Mutating a minibinder against an HTH hxlR-type protein

The target is a bacterial HTH hxlR-type domain-containing protein.

Target sequence: MTPTPGTPVRGSTSGRPLMVLLDSLGQRWTLRILWELRDAPASFRDLRARCDAISPTVLNARLKMLRDLDLVDLGDTGYCLTPWGRDLGSHFARLDQWATHWAARSDGGSPGDAVAVPSRPG

Starting binder sequence: SEKIEKLKERHYKKAFFYLMVIFSEAEKGNPEKAFKYLKEMEKIAEKYEKELEKLEEEEAEEENQ

Computed backbone of the complex, before any changes:
């Protein structure tokens, strides 16, 4: 269910798992869907309403892709983030925060000082 | 094709940047700013998809020769 290391990414020169994610998450609506699910599950109808004018065909394709990647699941109360979908963002945020801290290191900072505070509970 | 691959590579870089800043702002407790970046990325993705569709149509026409 999770991406396999070494699998070629469409339109990429590398099969690296990060490139699989970037190819998928860079499609329109994909990040918006993750955003709209961050606090609570949502039905297909709710997601359509929240994702301005997305066609049912496109929304269904995006949800299928996200389920295949094990970032989204469909439960009794609607679509929801999986534990992997919930965890995804913190790693991207950590790199940005690390770079910011690293850029300010002349102020006496060190790598350990910027260990991130946990994300807000979803 | 080379044109499609270059377009995708440029888009990957943008996707990576926006993933970092959206989630970083959300973790800092700035959801409105995170959403502003998300909307920027949605516009970028829409442009990307239109460009990609155009290049794919051009390649299909060239293959008919």
């Amino acid at each position: 269910m999770t991406p396999t290391p070494g699998t070629p990414v469409r339109g990429s020169t590398s099969g690296r798992p990060l490139m699989v994610l970037l190819d998928s998450l860079g499609q329109r609506w994909t990040l918006r869907i993750l955003w709209e699910l961050r606090d609570a599950p949502a039905s297909f109808r709710d997601l359509r309403a929240r994702c301005d004018a997305i066609s049912p065909t496109v929304l269904n394709a995006r949800l299928k892709m996200l389920r295949d990647l094990d970032l989204v699941d469909l439960g009794d109360t609607g679509y929801c983030l999986t534990p992997w979908g919930r965890d995804l963002g913190s790693h991207f945020a950590r790199l940005d925060q690390w770079a910011t801290h690293w850029a300010a290191r002349s102020d006496g900072g060190s790598p350990g000082d910027a260990v991130a505070v946990p994300s807000r509970p979803g | 094709s080379e044109k499609i691959e270059k377009l995708k590579e440029r888009h990957y870089k943008k996707a990576f940047f926006y993933l970092m800043v959206i989630f970083s702002e959300a973790e800092k407790g700035n959801p409105e700013k995170a959403f502003k970046y998300l909307k920027e990325m949605e516009k970028i993705a829409e442009k990307y998809e239109k460009e990609l569709e155009k290049l794919e149509e051009e390649e299909a026409e060239e293959e008919n020769q």

All structures and effects on binding described here are computed predictions, and none has been measured in a laboratory.

The first variant changes lysine 8 to glutamine in the first helix of the starting binder, which serves as the reference. Predicted affinity holds level. Either side chain only grazes target Arg10 and Gly11, so the charge here seems to matter little. A hydrogen bond from binder Tyr12 to target Asp23 also disappears, and the mutation is not kept.

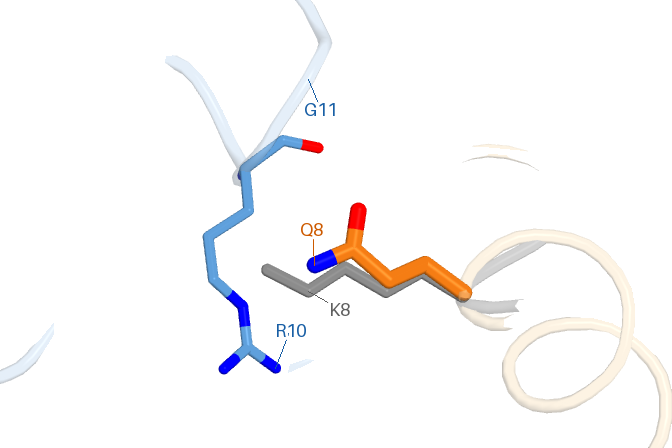
Binder lysine 8 (gray, the old side chain) to glutamine (orange, the new one), with target Arg10 and Gly11 in blue. The close-ups each come from a single predicted structure, whose polar contacts are dashed; only those that persist from model to model count as bonds in the text.

Further along that helix, phenylalanine 23 to leucine is paired with glutamate 27 to phenylalanine, and predicted affinity falls sharply. In the reference, binder Phe23 rests against target Gly89 and Ala93, and binder Glu27 against target Ser90 and Ala93. The variant cannot be placed reliably on the target, so there are no new contacts to show which mutation does the harm. Both are dropped.

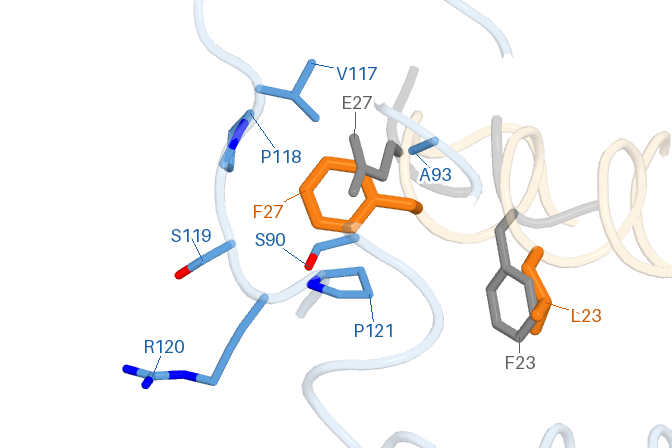
Binder phenylalanine 23 to leucine and glutamate 27 to phenylalanine, with target Ser90, Ala93 and Val117 through Pro121.

Combining lysine 28 to glutamate with glutamate 42 to methionine also brings a large fall in predicted affinity. Binder Lys28, in the first helix, only brushes target Gln97, whereas binder Glu42, in the second, forms a salt bridge with target Arg32. Methionine cannot supply that charge, which is a plausible cause, but the variant's binding mode is uncertain and the mutations are not separated. The reference stands.

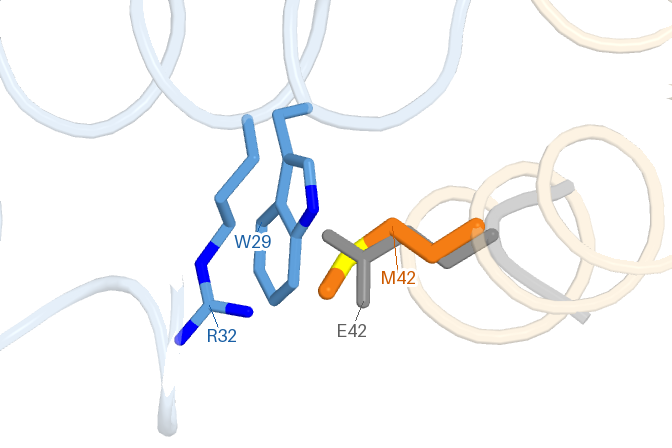
Binder glutamate 42 to methionine, overlaid on the reference pose beside target Trp29 and Arg32.

With phenylalanine 16 to isoleucine and phenylalanine 35 to glutamine, predicted affinity falls. From the binder's first helix, Phe16 reaches a hydrophobic patch of target Leu22, Phe92 and Leu95, of which the smaller isoleucine retains only Leu22. On the second helix, Phe35 lies against target Arg32 and Trp35, while glutamine hardly reaches Trp35. Binder Lys39 also loses both a salt bridge to target Asp52 and its closeness to the like charge of target Arg32. Thinner packing probably explains the loss, though neither mutation can be singled out, and the pair is discarded.

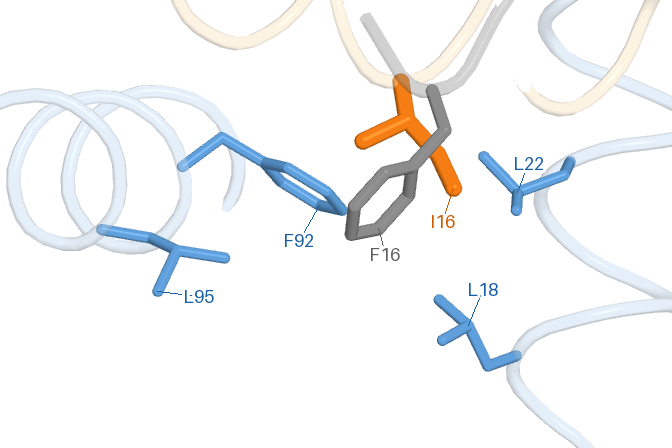
Binder phenylalanine 16 to isoleucine, with target Leu18, Leu22, Phe92 and Leu95.

Phenylalanine 35 to glutamate, made alone, leaves predicted affinity about the same. The ring's contacts with target Arg32 and Trp35 give way to a salt bridge with Arg32, and binder Lys39 again loses its bridge to target Asp52. The new ion pair may offset these losses, or the position may contribute little. The reference keeps its phenylalanine.

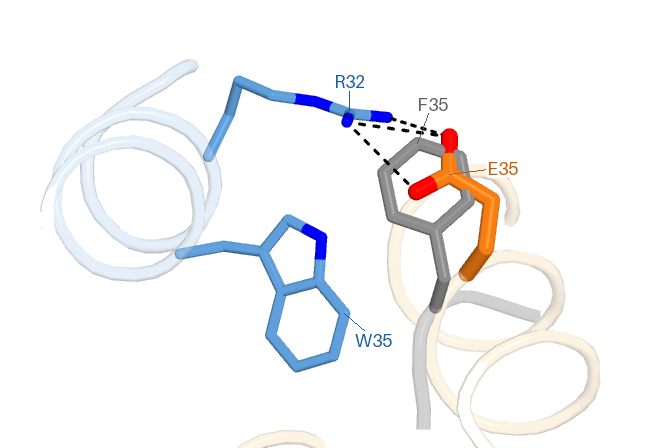
Binder phenylalanine 35 to glutamate, with target Arg32 and Trp35.

The next variant joins serine 24 to leucine with glutamate 46 to glycine. Predicted affinity falls steeply. Binder Ser24, in the first helix, touches target Ala93 and hydrogen bonds to target Asp96; leucine meets target Phe92 and Asp96 but offers the carboxylate no polar partner. In the second helix, glycine removes the salt bridge from binder Glu46 to target Arg28 and may also loosen the helix. Elsewhere, binder Phe23 gains contact with target Phe92 as binder Phe16 loses target Leu95. Either lost polar interaction could matter, and neither mutation is retained.

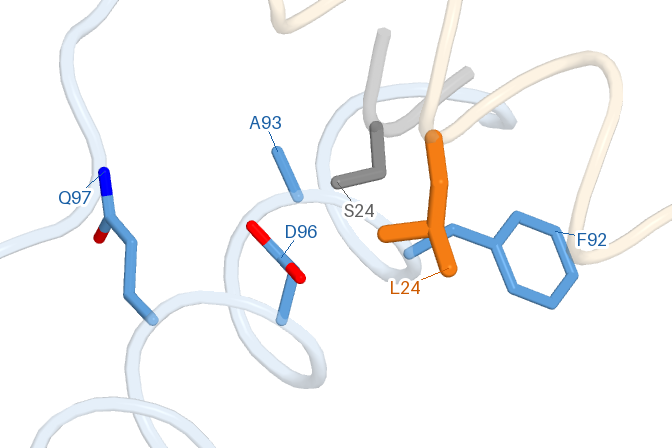
Binder serine 24 to leucine, with target Phe92, Ala93, Asp96 and Gln97.

On changing phenylalanine 23 to tryptophan, predicted affinity rises. The larger ring stays against target Gly89 but trades target Ala93 for Leu34 and Trp35, thereby spanning separate target helices. Glycine has no side chain and plausibly leaves room for a broad, flat indole. That fit appears to outweigh losses elsewhere: the hydrogen bond from binder Tyr12 to target Asp23, and the contacts of binder Leu19 and Met20 with target Leu25 and Leu95, respectively. This variant becomes the reference.

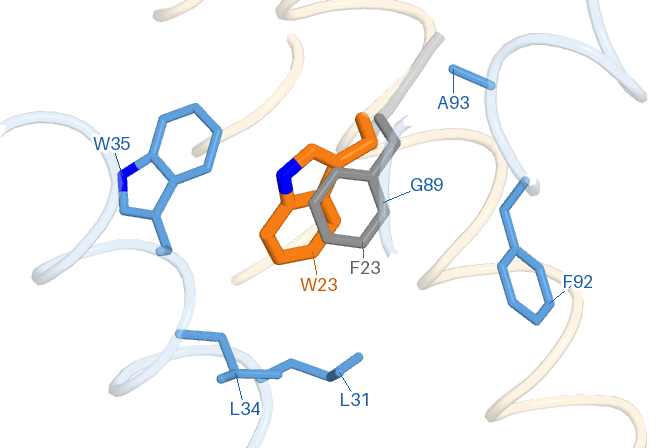
Binder phenylalanine 23 to tryptophan, with target Leu31, Leu34, Trp35, Gly89, Phe92 and Ala93.

Methionine 20 to valine and serine 24 to asparagine are then made together in the first helix, and predicted affinity falls. Valine still touches target Phe92 and Asp96, while asparagine keeps both the contact with target Ala93 and the hydrogen bond to Asp96. The contacts do not explain the decline, and the variant is set aside.

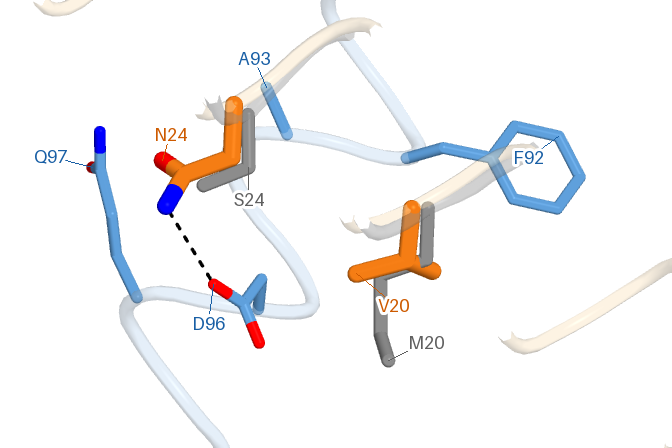
Binder methionine 20 to valine and serine 24 to asparagine, with target Phe92, Ala93, Asp96 and Gln97.

When phenylalanine 16 to glutamate accompanies leucine 38 to threonine, predicted affinity falls a long way. In the reference, binder Phe16 nestles among target Leu18, Leu22, Phe92 and Leu95, and binder Leu38, on the second helix, meets target Leu31, Arg32 and Trp35. No dependable arrangement emerges for the variant. Polar groups are probably costly to bury on these largely nonpolar surfaces, although each mutation's share is unknown. Neither is carried forward.

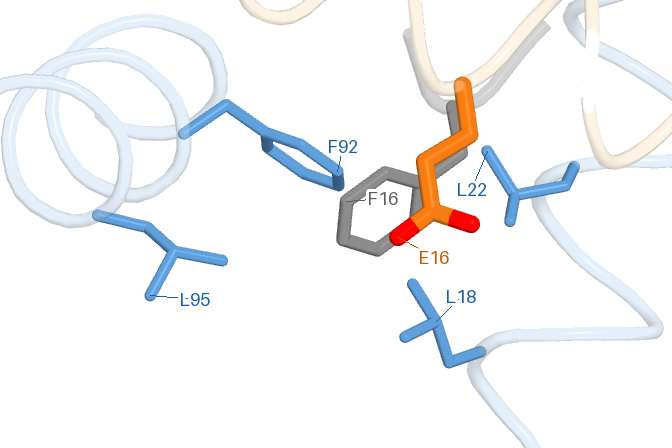
Binder phenylalanine 16 to glutamate, overlaid on the reference pose with target Leu18, Leu22, Phe92 and Leu95.

Glutamate 42 to asparagine, by itself, makes predicted affinity fall sharply. The shorter, neutral side chain still touches target Trp29 but loses the packing and salt bridge with target Arg32. That loss is the likely cause, and renewed contact between binder Met20 and target Leu95 evidently does not compensate. The reference is unchanged.

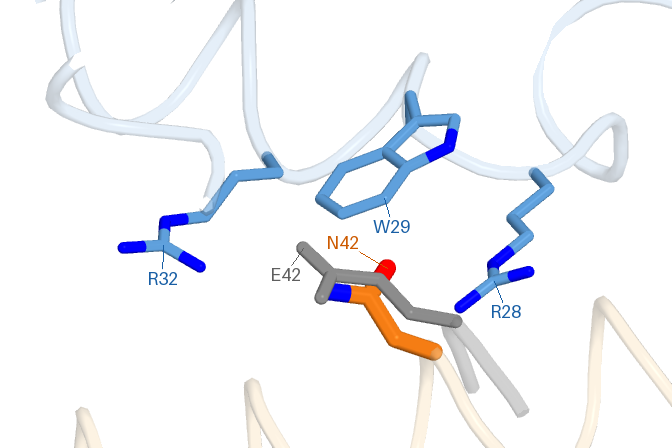
Binder glutamate 42 to asparagine, with target Arg28, Trp29 and Arg32.

The following variant combines tyrosine 12 to arginine with the same glutamate 42 to asparagine. Predicted affinity rises. In the binder's first helix, Tyr12 lies against target Met19 and Asp23; arginine keeps those contacts, adds target Leu22 and forms a salt bridge with Asp23. Its long aliphatic stem and charged tip seem well matched to a nonpolar patch bordered by an acid. Binder Asn42 still touches target Trp29 and now also hydrogen bonds to its backbone. Since only Arg12 distinguishes this variant from the previous one, it accounts for the recovery, but whether Asn42 helps or hinders alongside it is untested. Both mutations enter the reference.

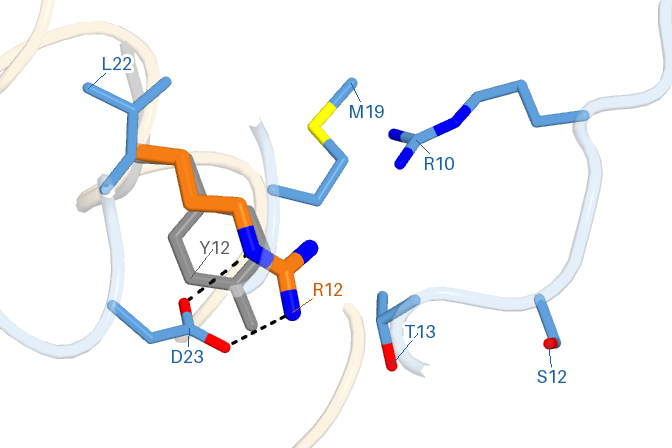
Binder tyrosine 12 to arginine, with target residues including Met19, Leu22 and Asp23.

Changing phenylalanine 35 to lysine makes no clear difference to predicted affinity. Lysine maintains contact with target Trp35 but not with the like-charged target Arg32. As glutamate is also tolerated here in the starting binder, the position appears to demand neither a ring nor a particular charge. Binder Phe35 stays.

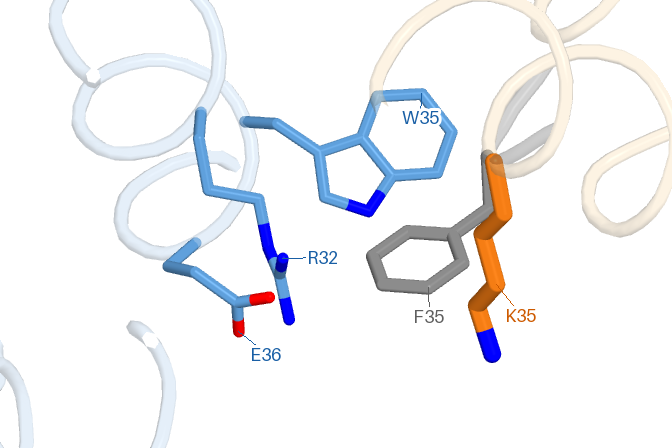
Binder phenylalanine 35 to lysine, with target Arg32, Trp35 and Glu36.

Tryptophan 23 to phenylalanine, together with glutamate 46 to aspartate, produces a steep fall in predicted affinity. In the reference, binder Trp23 spans target Leu34, Trp35 and Gly89, and binder Glu46 pairs with target Arg28. Each mutation preserves chemical character but shortens the side chain, so reach may matter at either site. The variant's placement is too uncertain to say more, and it is not adopted.

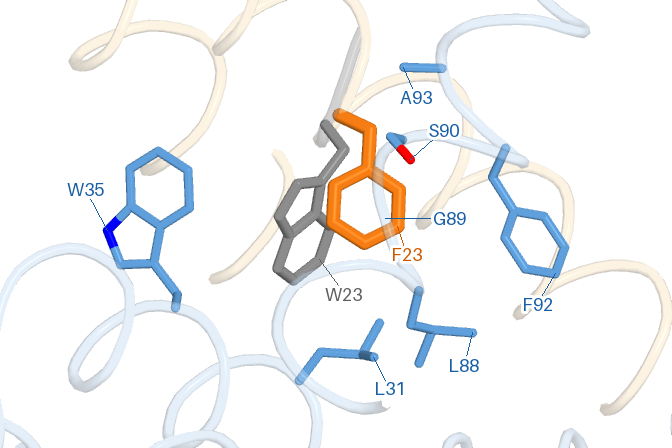
Binder tryptophan 23 to phenylalanine, overlaid on the reference pose with target residues including Leu31, Trp35, Gly89 and Phe92.

After alanine 26 to glycine in the first helix, predicted affinity is essentially unchanged. The alanine methyl rests on target Trp35, which glycine scarcely meets. Binder Pro31 and Glu49 also lose their packing against target Trp35 and Arg28, respectively. These contacts seem dispensable, but the reference retains alanine.

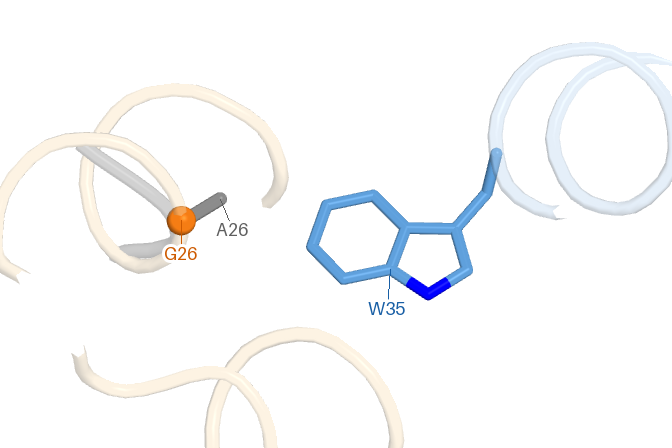
Binder alanine 26 to glycine, with target Trp35.

Pairing phenylalanine 17 to alanine with phenylalanine 35 to lysine leaves predicted affinity steady. Position 17, in the binder's first helix, has no consistent target contact with either side chain. Binder Lys35 again keeps target Trp35 and lets go of Arg32, while binder Glu49 loses its packing against target Arg28. Because the lysine alone is also neutral, the ring at 17 appears to add little. Neither mutation is kept.

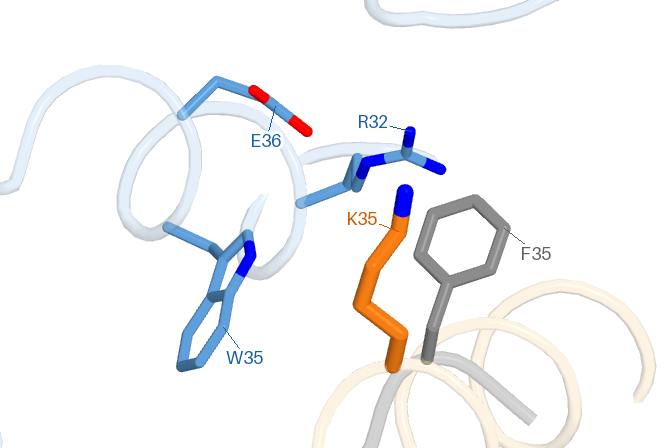
Binder phenylalanine 35 to lysine in the paired variant, with target Arg32, Trp35 and Glu36.

With lysine 14 to tyrosine, also in the first helix, predicted affinity stays about where it is. Neither residue makes lasting contact with the target, which probably explains the indifference, and the reference remains.

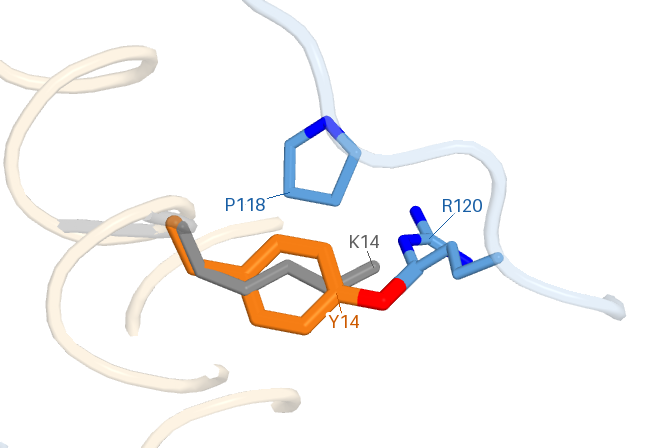
Binder lysine 14 to tyrosine, with the old binder overlaid on the new pose and target Pro118 and Arg120 drawn.

The best design overall thus carries tyrosine 12 to arginine, phenylalanine 23 to tryptophan and glutamate 42 to asparagine. Its predicted affinity is far above that of the starting binder, and its interface is modelled with confidence.

Final binder sequence: SEKIEKLKERHRKKAFFYLMVIWSEAEKGNPEKAFKYLKEMNKIAEKYEKELEKLEEEEAEEENQ

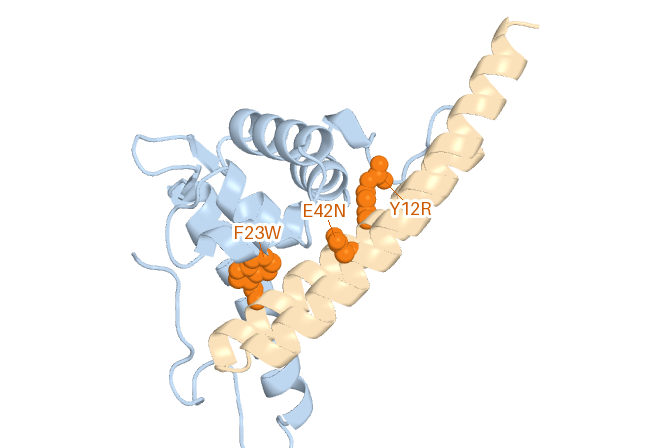
The final complex, with the target pale blue, the binder pale orange and side chains that differ from the start as orange spheres.

Against this target, the predictions favor a hydrophobic center on the binder: tryptophan at 23 to span target Leu34, Trp35 and Gly89, with binder Phe16 and Met20 around target Phe92 and binder Leu38 against target Leu31 and Trp35. Around it they favor matched polar partners: arginine at 12 for target Asp23, serine at 24 for target Asp96 and glutamate at 46 for target Arg28. The support for positions 16, 20, 24, 38 and 46 is less certain, since it comes only from paired mutations. Binder position 42 is served by glutamate facing target Arg32 or, when binder Arg12 is present, by asparagine bonding to the backbone of target Trp29.

Binder positions 8, 14, 17, 26 and 35 appear to allow some freedom. The predictions argue against shrinking the central hydrophobic side chains or making them polar, and against removing a salt bridge to target Arg28 or Arg32 without a compensating interaction.